Researcher: The target is chitooligosaccharide deacetylase from an unclassified Mesorhizobium.

Target sequence: MIGSKERFINFHGIGIAPPGIDKAELDFWWDADPFFAALDKVSAAASTYPVLITFDDGNQSDVDIALPALLERSLTASFFVCAGRVGTRGYLSASAIRQLLQEGMRIGSHGMHHLDWGKLDDARLHIETVDARRRLEDICGCEIGEASIPFGRYNRRVLKKLKAEGYSRVYTSGRGIATKEAWLKPRNTLDRSWQWKDIPRDLALQDSYLGRLRSNLSHARKSVW

Starting minibinder sequence: PISLLDAGPGNAFEAALSYAERNGRPGAAEMLRRYYDELGRDAPAVFADAYRAAMAALEADDDDDDPAEREERLLWYFMKALFDGVKEWRRRRQ

The two are predicted to dock like this:
Amino acid sequence: MIGSKERFINFHGIGIAPPGIDKAELDFWWDADPFFAALDKVSAAASTYPVLITFDDGNQSDVDIALPALLERSLTASFFVCAGRVGTRGYLSASAIRQLLQEGMRIGSHGMHHLDWGKLDDARLHIETVDARRRLEDICGCEIGEASIPFGRYNRRVLKKLKAEGYSRVYTSGRGIATKEAWLKPRNTLDRSWQWKDIPRDLALQDSYLGRLRSNLSHARKSVW
Amino acid sequence: PISLLDAGPGNAFEAALSYAERNGRPGAAEMLRRYYDELGRDAPAVFADAYRAAMAALEADDDDDDPAEREERLLWYFMKALFDGVKEWRRRRQ
């Protein structure tokens, strides 16, 4: 169990969501206090049940709330940014992205426009997987080798494109456990129903054979953001 | 409604809070209020020190002809210096 397995959790926005946000997306916005409590639990469990932290979408709250909370607890995380949203109201600026890097966080690509990649033709998929990556590399001044897939929706063509483009890791929303060697990394996406839970403990319960079986079936039937 | 660039150390909290509220940064506003409340009577001094550090960081930064971009960078330098100052303040009280 220990050493070869990776358990990822995935947050979206923290605190007050932008006006006009899609109702489905609101299900993934957490209040700040339960988010701080969740980070306390992750930090406390680091030696016994390590959990790796990711954020999608590139919300402004990544730098305003998440970053200080992570630093206070000596935690790091990966932030998957939608390149086409950078600098727009409610989303990270280029300066904020560079601050995340300067403070020891990782930056990955969440595409350009948060589209369902499985439904795109080749030209649009290229924009989402290549052009977006280049834009983020220009902002960051370093290689962007990791991506997370919007909605966790993909097909074989999407995966072949990402592998051909040389992404070293690709993250989904399929729940469960990854191996360190896996190129495709499932993540446990945390909607609001997880607030105030003991995240490491509850993931351990879901990682049991029966819990994993039920969780996979439930996740496959529900959309994720 | 003093610009954060012009506020000076003594107005740092009010100016940063105003900037965050005017510019759609409710997460920053929330953290500013939390820190100010936590620090209590020490808040003016800690915020003033953080502001001075942030202005020094901004001046050491490169060129910038755009006042709006400079103000955004100043907010970040201020929040970072404030985080460090609060962390140091907490340590001294342990």

Modeller: The structures and binding outcomes are all predictions, with no experimental measurements behind them.

Researcher: Assume R25→Y is introduced into the starting binder. Is binding predicted to drop?

Modeller: Yes, it is predicted to drop sharply. Binder R25 sits in a loop, where it lies against target Q60 and forms a salt bridge with target D64. Tyrosine has no positive charge to offer that aspartate, which may be why this design has no reliable placement on the target. The starting design remains the current lead.

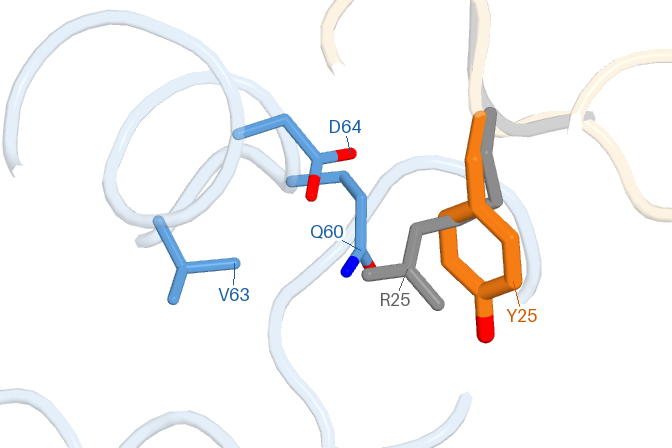
Binder R25→Y, overlaid on the earlier pose, with the old side chain gray, the new one orange and target Q60, V63 and D64 blue. The close-ups each come from a single predicted structure, whose polar contacts are dashed; the discussion ignores those that don't recur across predictions.

Researcher: Would you label R25→K a predicted gain, a loss or neutral for binding?

Modeller: A large predicted loss. Lysine keeps the charge, yet no convincing bound arrangement emerges. I infer that charge alone is insufficient: arginine reaches farther, and its flat guanidinium group can hydrogen-bond to target D64 in a geometry that lysine cannot copy.

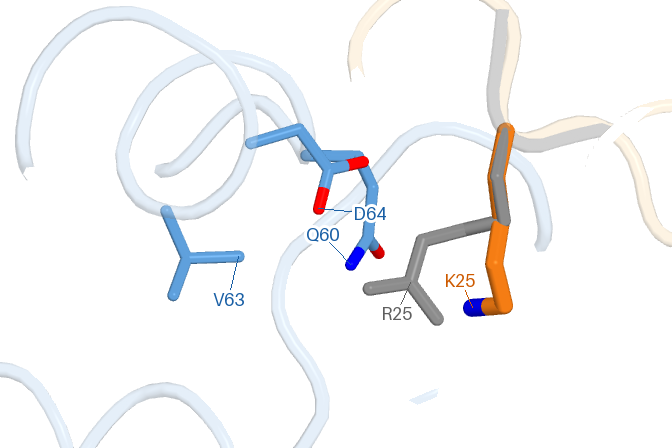
Binder R25→K, overlaid on the earlier pose, with target Q60, V63 and D64.

Researcher: Is A28→I expected to enhance affinity, reduce it or leave it alone?

Modeller: It is expected to reduce it greatly. Binder A28, in helix 2, rests against target D64, the aspartate that binder R25 also engages. With isoleucine, the binder's position becomes uncertain. The space probably suits a methyl group and cannot take a larger, branched side chain.

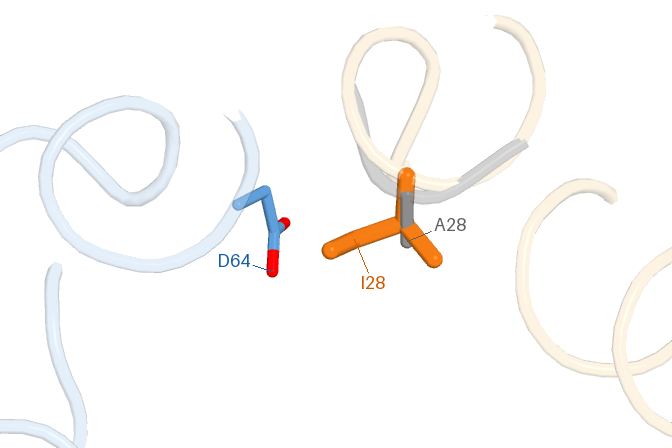
Binder A28→I, overlaid on the earlier pose, with target D64.

Researcher: Would R25→H be preferred over the current lead for engaging the target?

Modeller: No, the lead is predicted to bind far better, and the histidine design cannot be placed with confidence. Histidine is shorter than arginine and mostly uncharged at neutral pH, so it is unlikely to preserve the salt bridge to target D64.

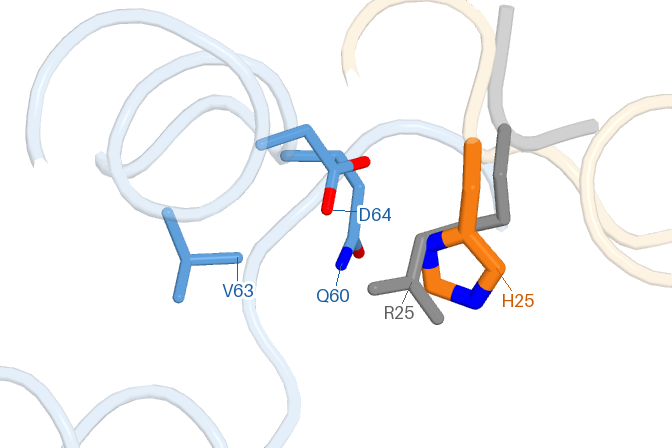
Binder R25→H, overlaid on the earlier pose, with target Q60, V63 and D64.

Researcher: If R73→Q is made, is the predicted binding stronger or weaker?

Modeller: Weaker, in the prediction. Binder R73, in helix 4, only grazes target S95, and glutamine keeps no consistent contact with the target. The replacement also removes a positive charge, but so faint a contact does not really explain the decline.

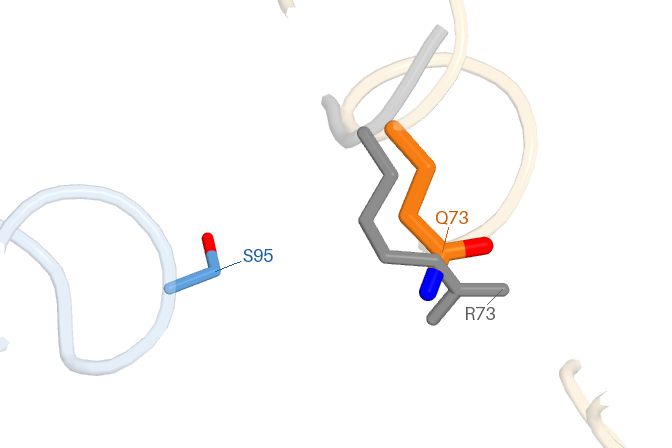
Binder R73→Q, shown with target S95.

Researcher: Does K80→V sacrifice predicted binding strength?

Modeller: Yes, a great deal of predicted strength is lost. Binder K80 reaches from helix 4 to form a salt bridge with target E103, while the valine design gives no dependable complex. Valine is short, uncharged and less comfortable in a helix, and any of those differences could contribute.

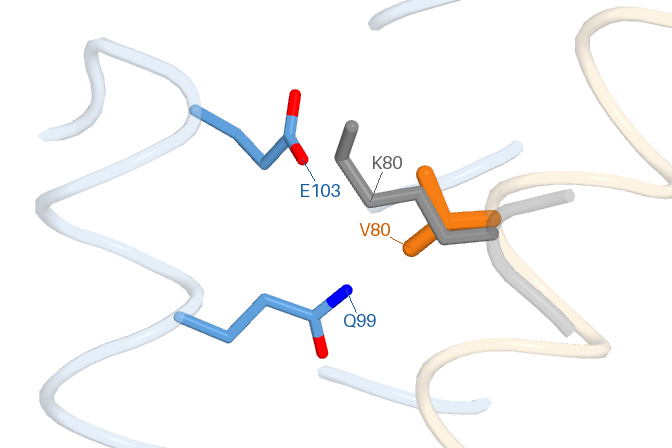
Binder K80→V, shown with target Q99 and E103.

Researcher: Suppose the binder carries E72→T. Is binding predicted to fall?

Modeller: Yes, it is predicted to fall. Binder E72, in helix 4, hydrogen-bonds to S93 in a target loop, whereas threonine makes no lasting contact. Threonine can form hydrogen bonds too, so the likely problem is its shorter reach.

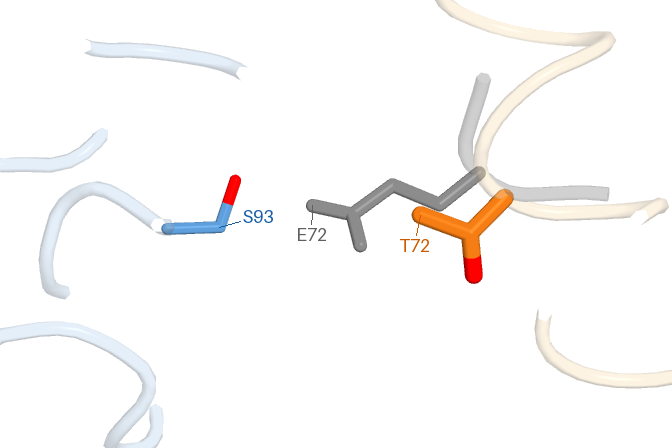
Binder E72→T, shown with target S93.

Researcher: For modelled binding, is R90→I a gain, a loss or neutral?

Modeller: A large modelled loss. Binder R90, near the end of helix 4, forms a salt bridge with the target's own E72. Isoleucine cannot pair with a carboxylate, which plausibly explains why the design finds no well-defined way to sit on the target.

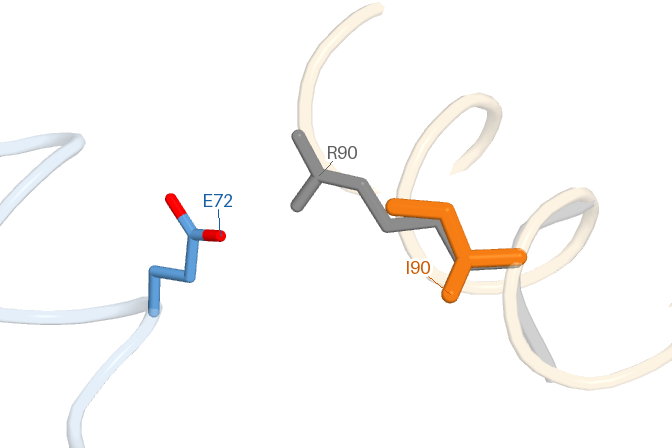
Binder R90→I, overlaid on the earlier pose, with target E72.

Researcher: How would you classify the predicted effect of R90→L on affinity: enhancing, reducing or neutral?

Modeller: Strongly reducing, by prediction, and again the binder's placement is unresolved. Leucine suits a helix better than isoleucine, yet it does not rescue the design. That points to the missing salt bridge with target E72 as their shared problem.

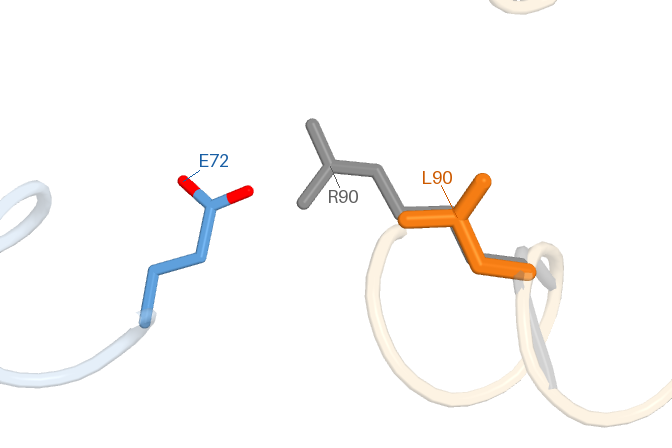
Binder R90→L, overlaid on the earlier pose, with target E72.

Researcher: Would the predictions favor G27→F over the current lead?

Modeller: No, the lead is expected to bind much better. Binder G27, in helix 2, lightly brushes target D64 and I65. With phenylalanine there is no trustworthy bound structure. Glycine's lack of a side chain may allow a close approach that an aromatic ring would block.

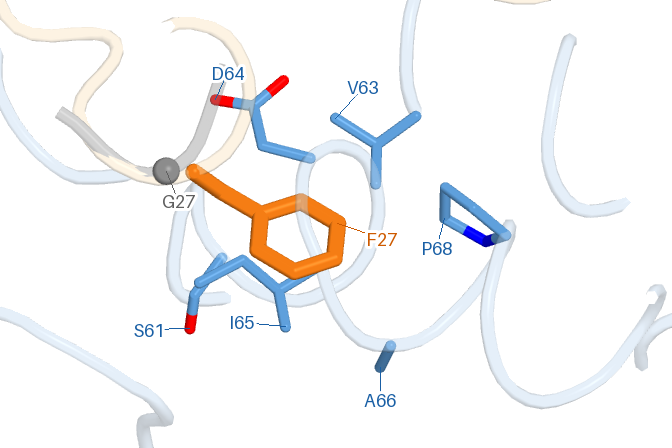
Binder G27→F, overlaid on the earlier pose, with target S61, V63, D64, I65, A66 and P68.

Researcher: With K80→S, would you expect a stronger or a weaker binder?

Modeller: I would expect a far weaker one, and its position on the target is unclear. Serine is polar, but like valine it has neither the length nor the charge that binder K80 brings to target E103. Polarity alone appears to be no substitute.

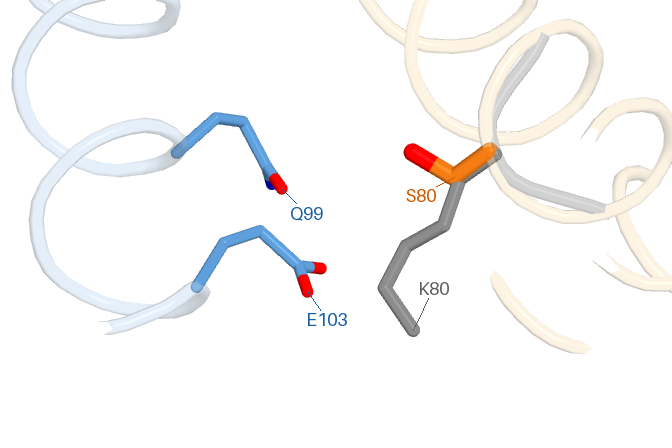
Binder K80→S, overlaid on the earlier pose, with target Q99 and E103.

Researcher: Does G27→A cost any computed binding strength?

Modeller: Yes, computed strength falls steeply. Alanine adds only a methyl group near target D64 and I65, yet the complex is no longer reliably defined. Together with the phenylalanine result, this suggests that binder position 27 either has no room for a side chain or needs a backbone shape that favors glycine.

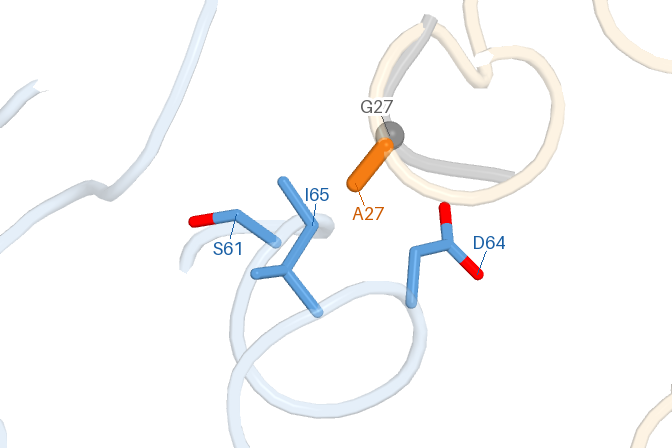
Binder G27→A, overlaid on the earlier pose, with target S61, D64 and I65.

Researcher: Assume A28→Y is introduced. Does predicted binding go down?

Modeller: Yes, it is predicted to go down a long way. Binder A28 fits against target D64, but the tyrosine design has no credible docked position. An aromatic ring and the branched isoleucine both fare badly here, so size is the likeliest cause.

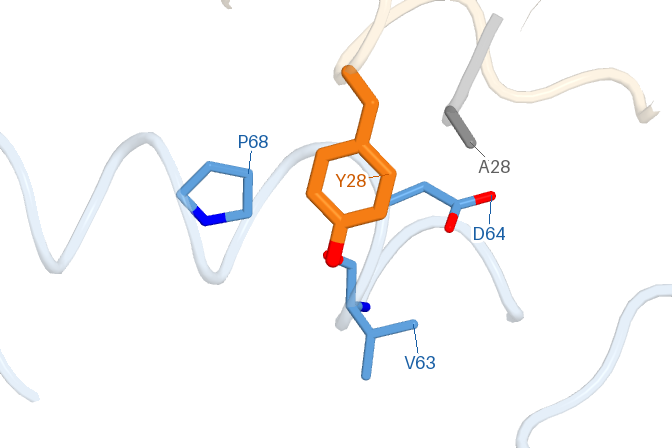
Binder A28→Y, shown with target V63, D64 and P68.

Researcher: Which predicted label fits A57→R: gain, loss or neutral?

Modeller: A predicted gain. Binder A57, in helix 3, has no persistent contact with the target, while the longer arginine just reaches target Q102. That light touch hardly accounts for the improvement, though a positive charge near target E103 may help. A57→R is carried forward, and this design becomes the current lead.

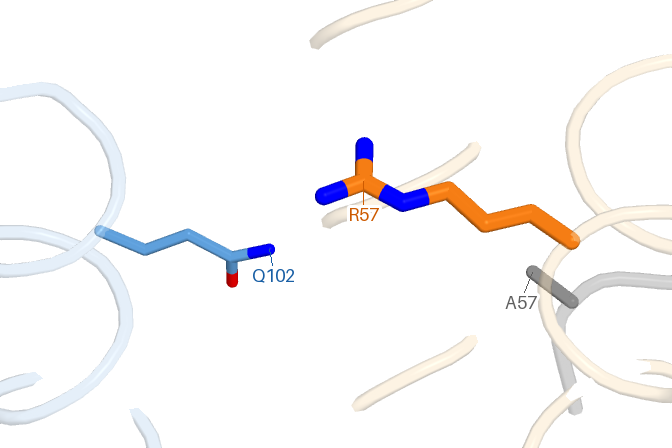
Binder A57→R, shown with target Q102.

Researcher: On that lead, is R73→H predicted to be affinity-enhancing, affinity-reducing or neutral?

Modeller: It is predicted to be affinity-reducing, so the arginine stays. In this lead, binder R73 skims target Q99, and histidine skims target S95 instead. Binder K80 also gains a salt bridge with target E103 while losing its packing against target L71. These mixed changes give no clear explanation, although histidine and glutamine both give up arginine's length and dependable charge.

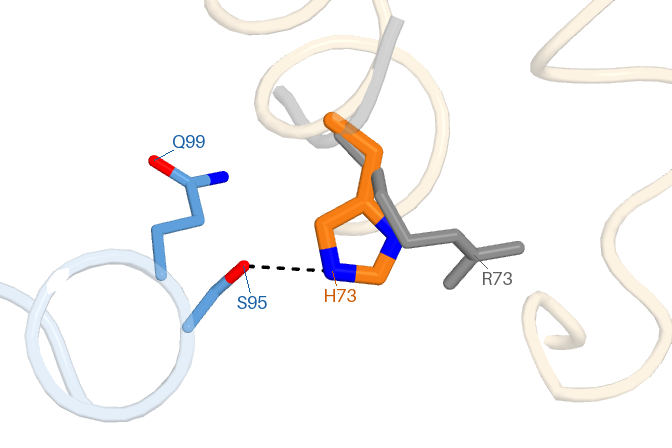
Binder R73→H, shown with target S95 and Q99.

Researcher: Would R25→L be a better choice than the current lead for engaging the target?

Modeller: No, the lead is predicted to bind better. Binder R25's packing against target Q60 and its salt bridge to target D64 disappear, and the binder sits differently, with leucine against target D33. As with tyrosine, lysine and histidine, the inference is that arginine helps hold the original arrangement.

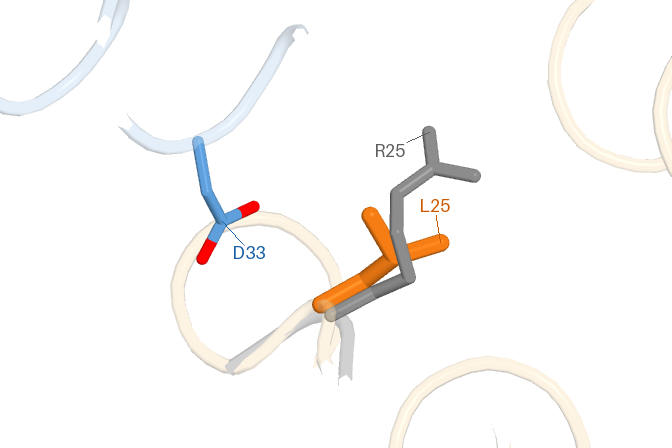
Binder R25→L, with the earlier binder overlaid on the new pose, shown with target D33.

Researcher: If F83→H is made, would you call the modelled binder stronger or weaker?

Modeller: Stronger, as modelled. In the current lead, binder F83 in helix 4 lies against target E72. Histidine keeps that contact, adds a hydrogen bond to the same glutamate and also packs against target P68. Either the smaller ring or its polarity could be responsible. F83→H joins A57→R in the current lead.

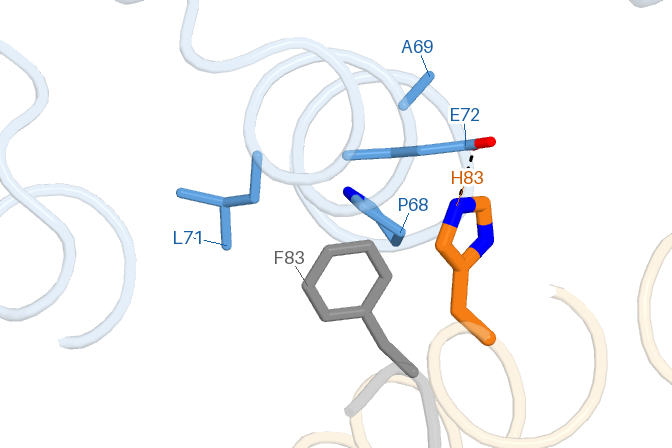
Binder F83→H, shown with target P68, A69, L71 and E72.

Researcher: Does H83→V sacrifice predicted binding strength?

Modeller: No, predicted strength improves greatly, and valine is kept. It gives up histidine's hydrogen bond but nestles against target L71 as well as P68 and E72. Elsewhere, binder M31 gains packing against target I65, binder R34 gains packing against target F36, and binder Y35 gains a hydrogen bond to target E72. Binder P26 loses its contact with target I16.

The hydrogen bond from position 83 is evidently dispensable. Across phenylalanine, histidine and valine, predicted binding rises as the side chain shrinks, so a compact residue may fit this largely nonpolar patch better and let binder helix 2 settle against the target.

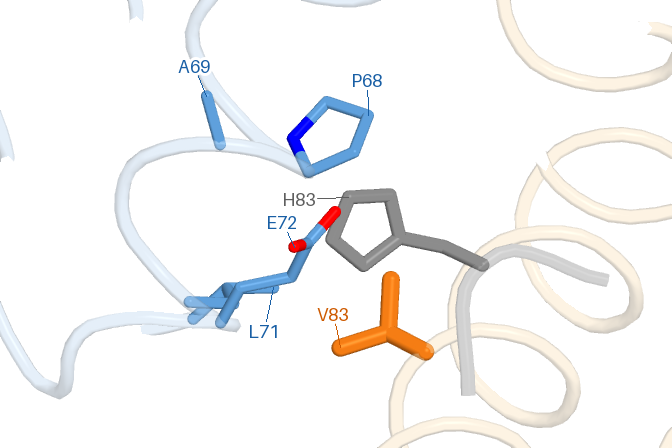
Binder H83→V, shown with target P68, A69, L71 and E72.

Researcher: Which design ranks highest overall?

Modeller: The one carrying A57→R/F83→V relative to the start. It is predicted to bind far better than the starting design, and its interface is modelled with confidence.

Its sequence is: PISLLDAGPGNAFEAALSYAERNGRPGAAEMLRRYYDELGRDAPAVFADAYRAAMARLEADDDDDDPAEREERLLWYFMKALVDGVKEWRRRRQ

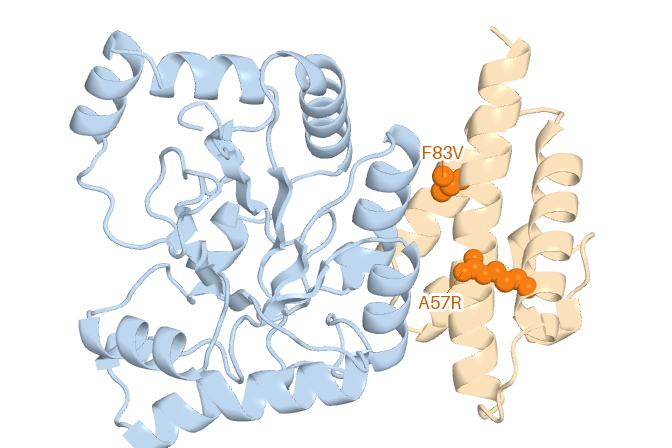
The whole final complex, with the target pale blue, the binder pale orange and the side chains from A57→R/F83→V as orange spheres.

Researcher: What does this target want from a binder?

Modeller: The predictions favor close packing of binder helix 4 against target L67, P68 and L71, with charged partners for the acidic residues around them. At binder position 83, compact, nonpolar valine does best among the residues compared. Binder W76 spreads across that patch and hydrogen-bonds to target E103, binder M79 meets target P68, and binder K87 hydrogen-bonds to the backbone of target L71. From helix 2, binder M31 lies against target F36 and I65, binder R34 pairs with target D33, and binder Y35 hydrogen-bonds to target E72. Apart from position 83, these roles rest on the modelled structure alone, since no replacement tests them.

Around that patch, the predictions favor long, positive side chains: binder R25 for target D64, binder R90 for target E72, and binder R57, which forms a salt bridge with target E103 in the final design. Binder K80 there packs against target L71 and E103, so its length may matter as much as its charge. They also favor keeping binder E72 for its reach to target S93, and binder R73 despite its faint contacts.

What they disfavor is shortening or neutralizing those long side chains, even substituting lysine at binder position 25, and adding bulk at binder G27 or A28, where the approach to target D64 appears to need very small residues.